Substitutions in a nanobody directed at phage tail assembly chaperone G

An aspartate projects from a helix of phage tail assembly chaperone G, from Bacillales, at one side of the site examined here. Near it lie leucine, isoleucine and methionine side chains from several helices, and beyond them a short loop bearing glutamates. The binder is a nanobody of 125 residues. All structures here are computed, and every effect comes from comparing how a structure prediction model rates the interfaces, with nothing measured.

Target sequence (possibly one domain of the protein): MANLKRNMIELVKDVKEGEIVTEKYLTPVFVPLKVVYEAVDLMGELNQLGKATEEGQEIDEKEIIYKMLEFTVKLYKGAFTKEQLEDGLHGPDAITTLQDQIIFIAQGKQTNATKEYLAKKN

Starting nanobody: QVQLQESGGGLVQAGGSLRLSCAASGHADSIYITGWFRQAPGKEREFVGAINLRLDGTSYADSVKDRFTISRDNAKNTVYLEMNNLKPEDTAVYYCAAALQAAFRLNRQENYDYWGQGTQVTVSS

Numbering runs sequentially along each chain and follows no antibody scheme. The nanobody meets the target through its three variable loops, CDR1, CDR2 and CDR3. Every substitution is in the nanobody, and each variant is built on and compared with the current lead, which at first is the starting design.

1. Tyr32Thr, in CDR1, reduces predicted binding. The tyrosine rests against the target's Thr96 and hydrogen-bonds to Gln99 and Asp100 on the same helix. Threonine keeps a hydroxyl but holds it much closer to the backbone, so it may fall short of these partners. The model cannot place the variant with confidence, and the tyrosine stays.

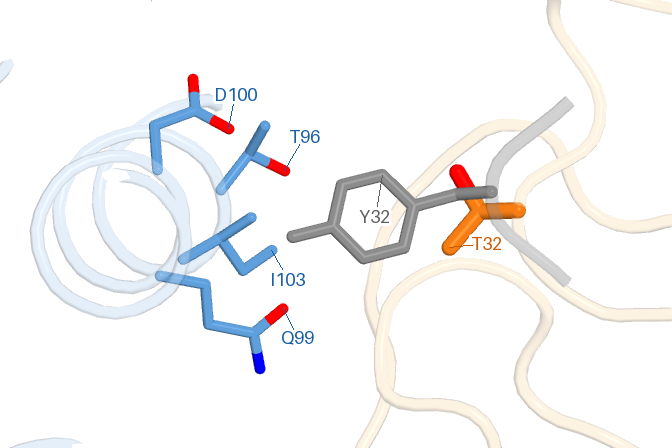
Tyr32Thr beside target Thr96, Gln99 and Asp100, with the old side chain gray, the new one orange and the target's residues blue. The close-ups each come from a single predicted structure, whose polar contacts are dashed; some don't hold up in repeat predictions, and the text doesn't count them.

2. With Gly57Glu and Thr58Ile together in CDR2, the nanobody is far less likely to bind, by the model. The original residues only graze the target, the glycine at Asn47 and the threonine at Lys51, and the variant has no reliable pose. A new charge or a changed loop shape could be responsible, but the two substitutions cannot be judged separately. Neither is kept.

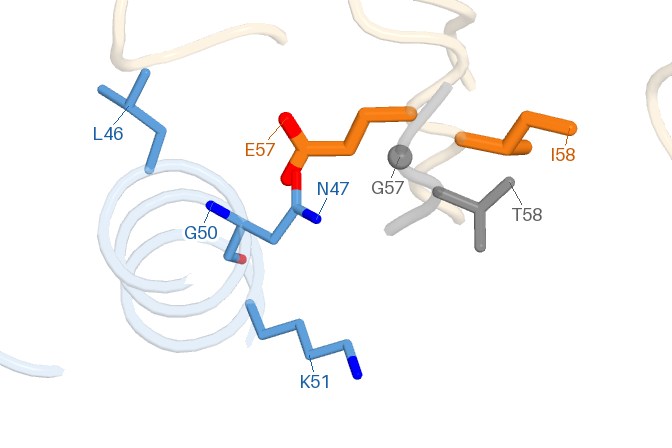
Gly57Glu and Thr58Ile near target Asn47, Gly50 and Lys51.

3. The predicted effect of Phe104Thr, in CDR3, is strongly negative. The phenylalanine lies in a largely nonpolar pocket between the target's helices, formed by Leu46, Leu49, Glu61, Ile64, Ile65, Met68 and Ile95. Threonine is small and partly polar, and would probably leave much of this space empty while bringing a hydroxyl among hydrocarbon groups. No dependable complex emerges, and the current lead stands.

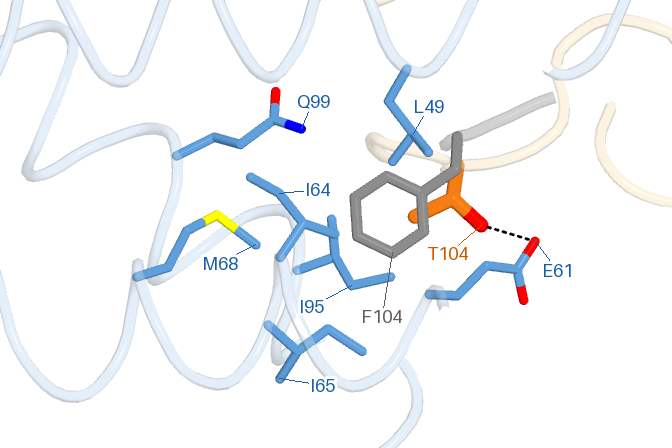
Phe104Thr among target Leu49, Ile64, Ile65, Met68 and Ile95.

4. Combining Arg54Phe in CDR2 with Ala102Gly in CDR3 greatly reduces predicted binding. The arginine forms a salt bridge with the target's Asp100 and leans on Ile103. The alanine fits against target Ile95 and Thr96, and its backbone hydrogen-bonds to Thr96. Phenylalanine cannot pair with a carboxylate as arginine does, while glycine gives up a methyl group and loosens the backbone. Either might explain why the model finds no firm placement, and both are dropped.

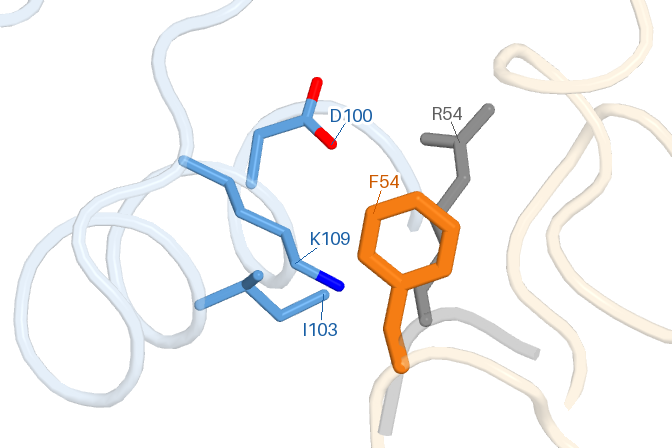
Arg54Phe near target Asp100, Ile103 and Lys109.

5. Tyr32Leu with Asn107Leu, in CDR1 and CDR3 respectively, has a large negative predicted effect. Leucine cannot reproduce the tyrosine's hydrogen bonds to target Gln99 and Asp100. The asparagine it replaces in CDR3 only brushes Thr53 and Glu54 in the target's loop. The variant's position on the target is uncertain, so the loss cannot be traced to either change, and the pair is set aside.

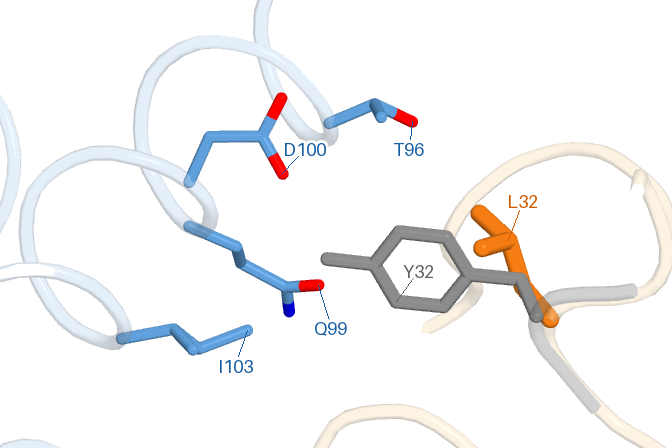
Tyr32Leu beside target Thr96, Gln99 and Asp100.

6. Arg54Asn leaves predicted binding essentially unchanged. The salt bridge to target Asp100 and the contact with Ile103 disappear, and the asparagine hydrogen-bonds to target Lys109 instead. The salt bridge therefore seems replaceable, perhaps because another polar contact can make up for it. This also shows that losing the arginine's charge is unlikely to account for variant 4 by itself. The current lead retains arginine.

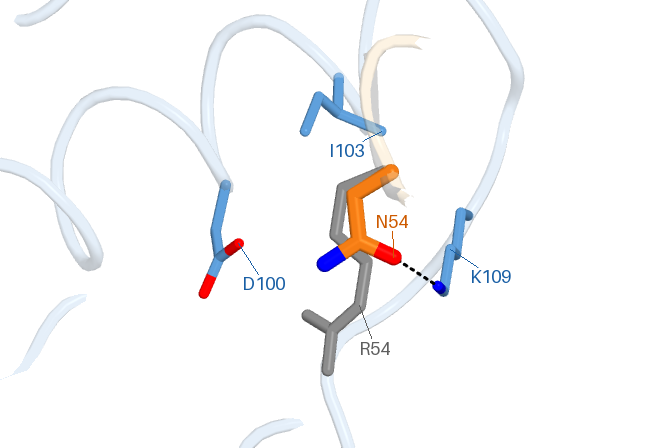
Arg54Asn with target Asp100, Ile103 and Lys109.

7. A variant carrying Tyr32Pro in CDR1 and Asn52His in CDR2 is much less likely to bind, according to the model. Proline removes the side chain that reaches target Thr96, Gln99 and Asp100, and it restricts the loop's backbone. Histidine puts a ring where the asparagine makes only glancing contact with target Gln99. Without a trustworthy pose, their contributions remain unresolved, and neither goes forward.

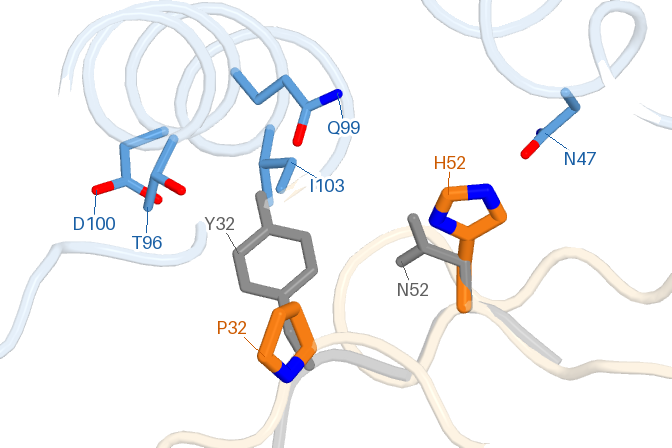
Tyr32Pro and Asn52His near target Thr96, Gln99 and Asp100.

8. For Ser59Gln, in CDR2, the predicted effect is neutral. The serine hydrogen-bonds to the backbone of target Gly50 and lies against Lys51, whereas the longer glutamine simply rests on Gly50. Elsewhere, new hydrogen bonds join the backbone of nanobody Tyr60 to target Glu54, and nanobody Gln101 to target Thr96. Gains and losses appear to cancel, and serine remains.

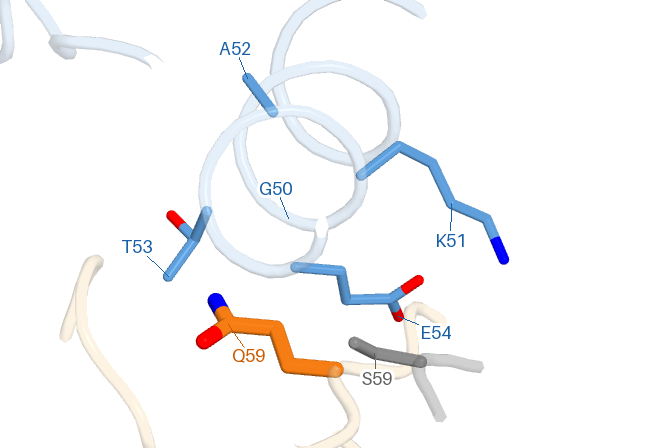
Ser59Gln beside target Gly50, Lys51 and Glu54.

9. Asn107Tyr, in CDR3, improves predicted binding. Where the asparagine scarcely reaches target Thr53 and Glu54, the tyrosine lies along the loop from Ala52 through Glu55. Nanobody Gln101 also gains a hydrogen bond to target Thr96. A broad ring with a polar tip plausibly suits this loop, since it can cover backbone and side-chain carbon while remaining compatible with water and glutamates. This variant becomes the current lead.

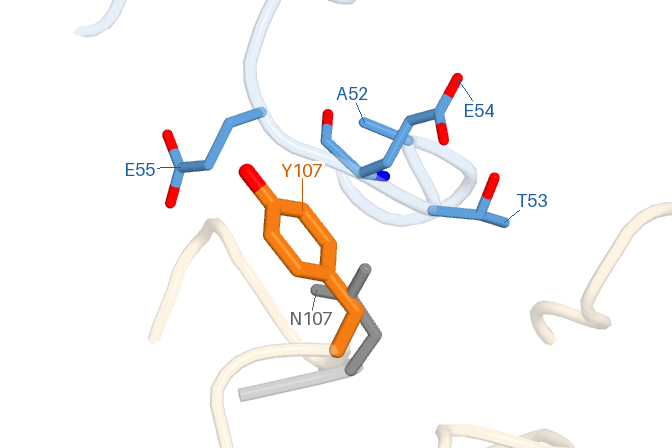
Asn107Tyr along target Ala52, Thr53, Glu54 and Glu55.

10. Leu55Ile in CDR2, joined by Ala102Pro in CDR3, sharply reduces predicted binding. The leucine sits on a nonpolar patch made of target Met43, Leu46 and Ile103, which isoleucine, branching closer to the backbone, may fit differently. Proline constrains the backbone and lacks an amide hydrogen, so it could disturb the alanine's packing and hydrogen bond at target Thr96. The model offers no secure pose to distinguish these possibilities, and both substitutions are discarded.

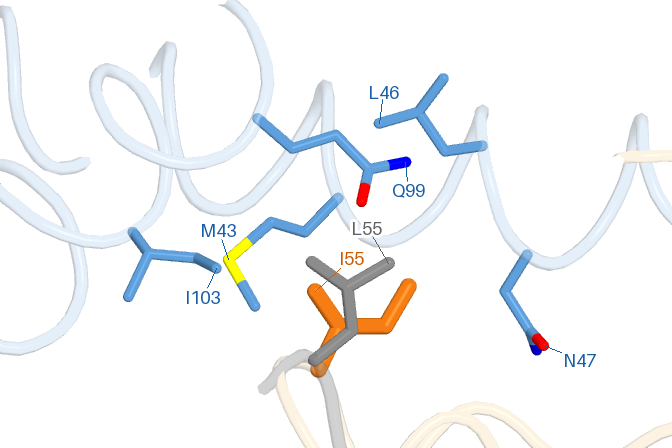
Leu55Ile near target Met43, Leu46 and Ile103.

11. With Asn52Asp in CDR2 and Phe104Leu in CDR3, the nanobody is more likely to bind, by the model. The aspartate has no steady contact with the target, where the asparagine had a faint one with Gln99. Leucine keeps the phenylalanine's contacts with target Glu61, Ile64, Ile65 and Ile95, gives up Leu46 and Met68, and adds Leu49 and a backbone-to-backbone hydrogen bond with Gly50. Nanobody Arg54, Ser59 and Arg105 gain packing against target Ile103, Lys51 and Leu49 respectively, while nanobody Tyr32 and Gln101 lose their hydrogen bonds to the target.

The pocket apparently accepts a sizeable nonpolar side chain without requiring an aromatic one, and the interface seems to resettle around it. Neither substitution is tested alone, so the gain belongs to the pair, and both enter the current lead.

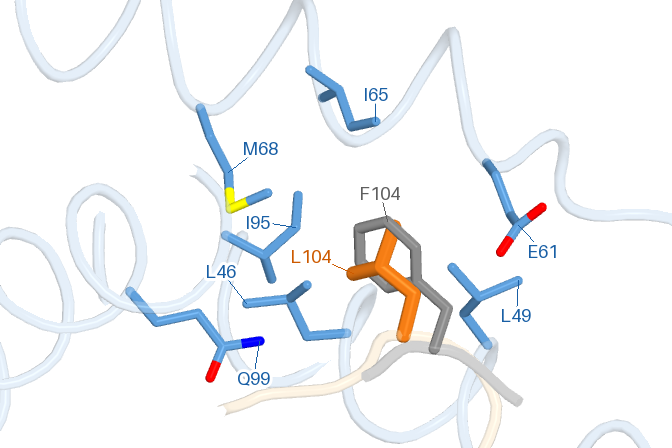
Phe104Leu among target Leu46, Leu49, Ile65, Met68 and Ile95.

12. Tyr32Ile and Gly57Val, in CDR1 and CDR2, together leave predicted binding about the same. The tyrosine by now only packs against target Thr96, which isoleucine hardly reaches. Valine settles against target Asn47 and Lys51, where glycine merely skims Asn47. Nanobody Arg54 and Gln101 gain hydrogen bonds to target Gln99 and Thr96 respectively, but nanobody Leu55 loses its packing on target Met43 and Leu46 and its backbone hydrogen bond to Asn47. Neither tyrosine nor glycine is indispensable in this setting, perhaps in part because the tyrosine's hydrogen bonds are already gone. The current lead is retained.

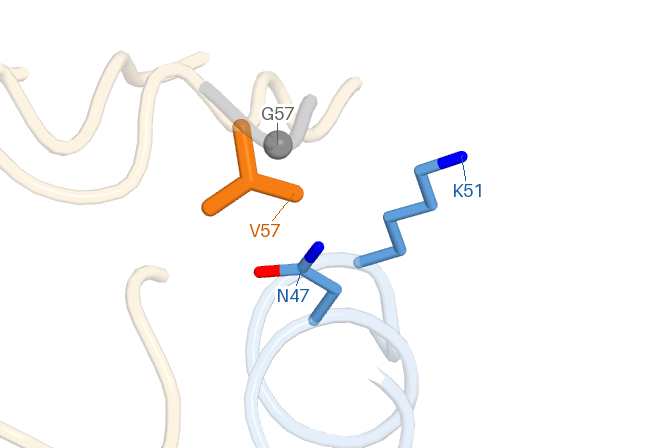
Gly57Val beside target Asn47 and Lys51.

13. Predicted binding is greatly reduced by Leu55Ser. In the current lead, the leucine covers target Met43, Leu46 and Ile103, and its backbone hydrogen-bonds to Asn47. A short, polar serine would probably leave that patch uncovered, and the model cannot dock the variant convincingly. Variant 12 tolerates losing some of these contacts, but it keeps the leucine and gains packing nearby. Leucine stays.

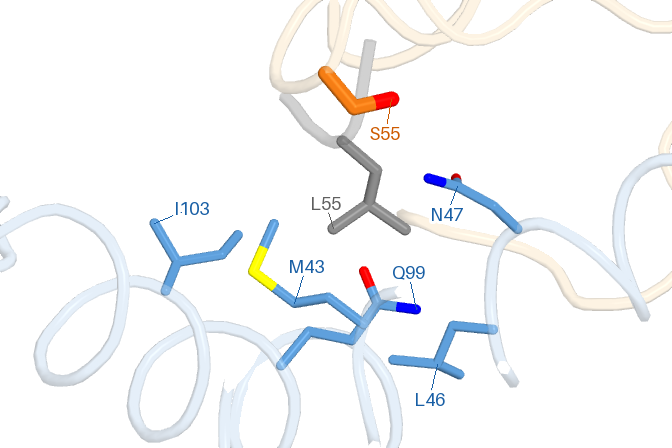
Leu55Ser, with the variant laid onto the earlier design's pose, near target Met43, Leu46, Asn47 and Ile103.

14. Gln101Asp, in CDR3, makes the nanobody far less likely to bind in the model. The glutamine only lightly touches target Pro92, Asp93 and Thr96, so lost contact alone hardly explains the result. Aspartate would bring a negative charge near target Asp93, and repulsion is a reasonable inference, although there is no reliable pose to support it. The substitution is not adopted.

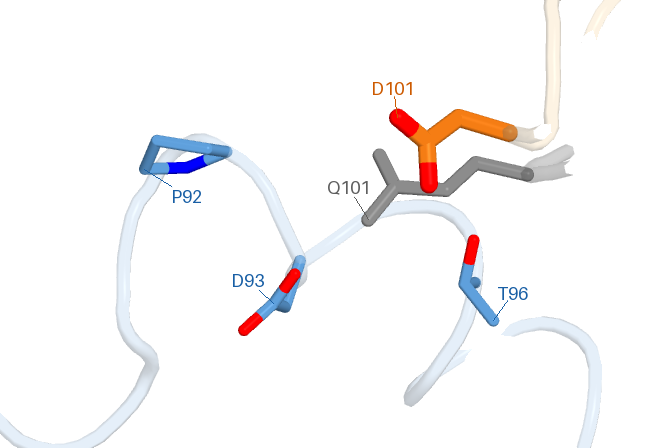
Gln101Asp near target Pro92, Asp93 and Thr96.

15. Ala102Thr has a strongly negative predicted effect. Like alanine, threonine packs against target Ile95 and Thr96, and it adds packing and a hydrogen bond with Gln99. The backbone hydrogen bond to Thr96 is lost, however. So are the hydrogen bond from nanobody Ser59 to the backbone of target Lys51, the packing of nanobody Arg105 on target Leu49, and the salt bridge from nanobody Arg108 to target Glu61. The branched side chain may prevent CDR3 from seating closely, and alanine is kept.

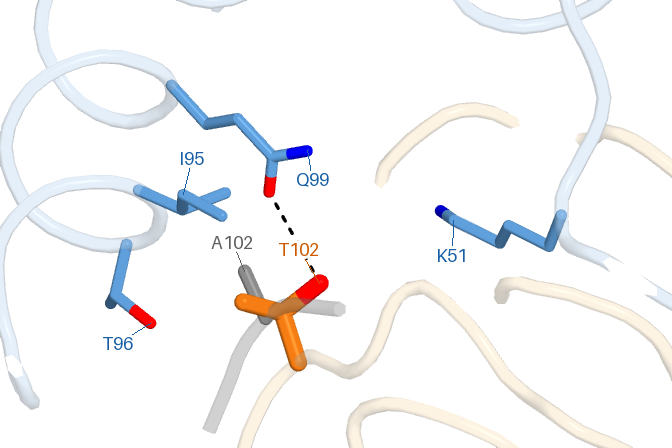
Ala102Thr against target Ile95, Thr96 and Gln99.

16. The predicted effect of Arg108Pro, in CDR3, is positive. The arginine forms salt bridges with target Glu55 and Glu61, whereas proline makes no lasting contact with the target. Nanobody Arg105 also loses its packing on target Leu49, and nanobody Tyr107 its hydrogen bond to target Glu55. The contacts do not explain the improvement, though proline might stiffen the loop in a favorable shape. The substitution joins the current lead.

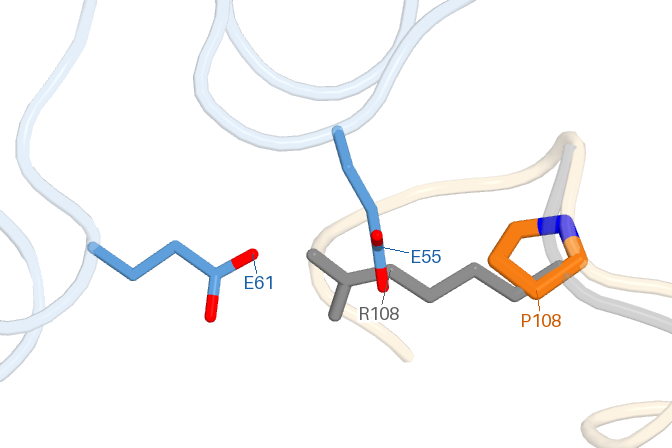
Arg108Pro near target Glu55 and Glu61.

Variant 16 is the best design overall, carrying Asn52Asp, Phe104Leu, Asn107Tyr and Arg108Pro. Its predicted binding is greatly improved over the start, although the model is only moderately confident of the interface.

Final nanobody: QVQLQESGGGLVQAGGSLRLSCAASGHADSIYITGWFRQAPGKEREFVGAIDLRLDGTSYADSVKDRFTISRDNAKNTVYLEMNNLKPEDTAVYYCAAALQAALRLYPQENYDYWGQGTQVTVSS

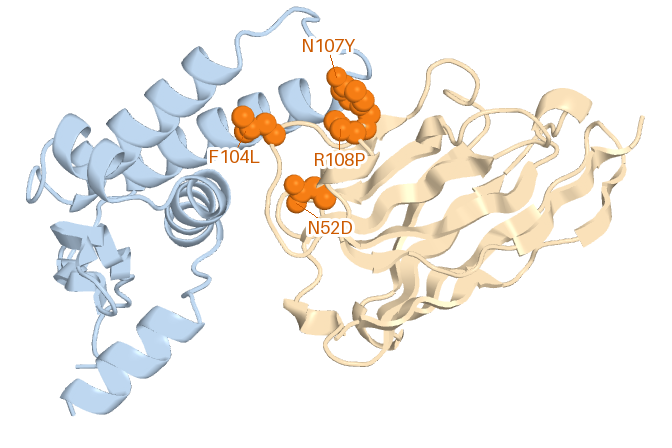
The whole final complex, with the target pale blue, the nanobody pale orange and the side chains that differ from the start as orange spheres.

For this target, the predictions favor substantial nonpolar side chains at two nanobody positions. Position 104 occupies the pocket lined by target Leu49, Ile65 and Ile95, with leucine preferred over phenylalanine when accompanied by nanobody Asp52. Leucine at position 55 covers target Met43, Leu46 and Ile103. They also favor a small alanine at 102, close against target Ile95 and Thr96, a tyrosine at 107 along the target's loop, and a proline at 108.

Around these positions, nanobody Tyr32 rests on target Thr96, nanobody Ser59 and Leu106 meet the target around Gly50, and nanobody Arg54 and Arg105 pair with target Asp100 and Glu61 respectively. The model tolerates asparagine at 54, glutamine at 59, and isoleucine at 32 together with valine at 57. It disfavors small polar residues at 55 and 104, threonine at 102 or, in the starting design, at 32, and aspartate at 101. Nonpolar packing and close fit appear to matter more to predicted binding here than the salt bridges that were tested.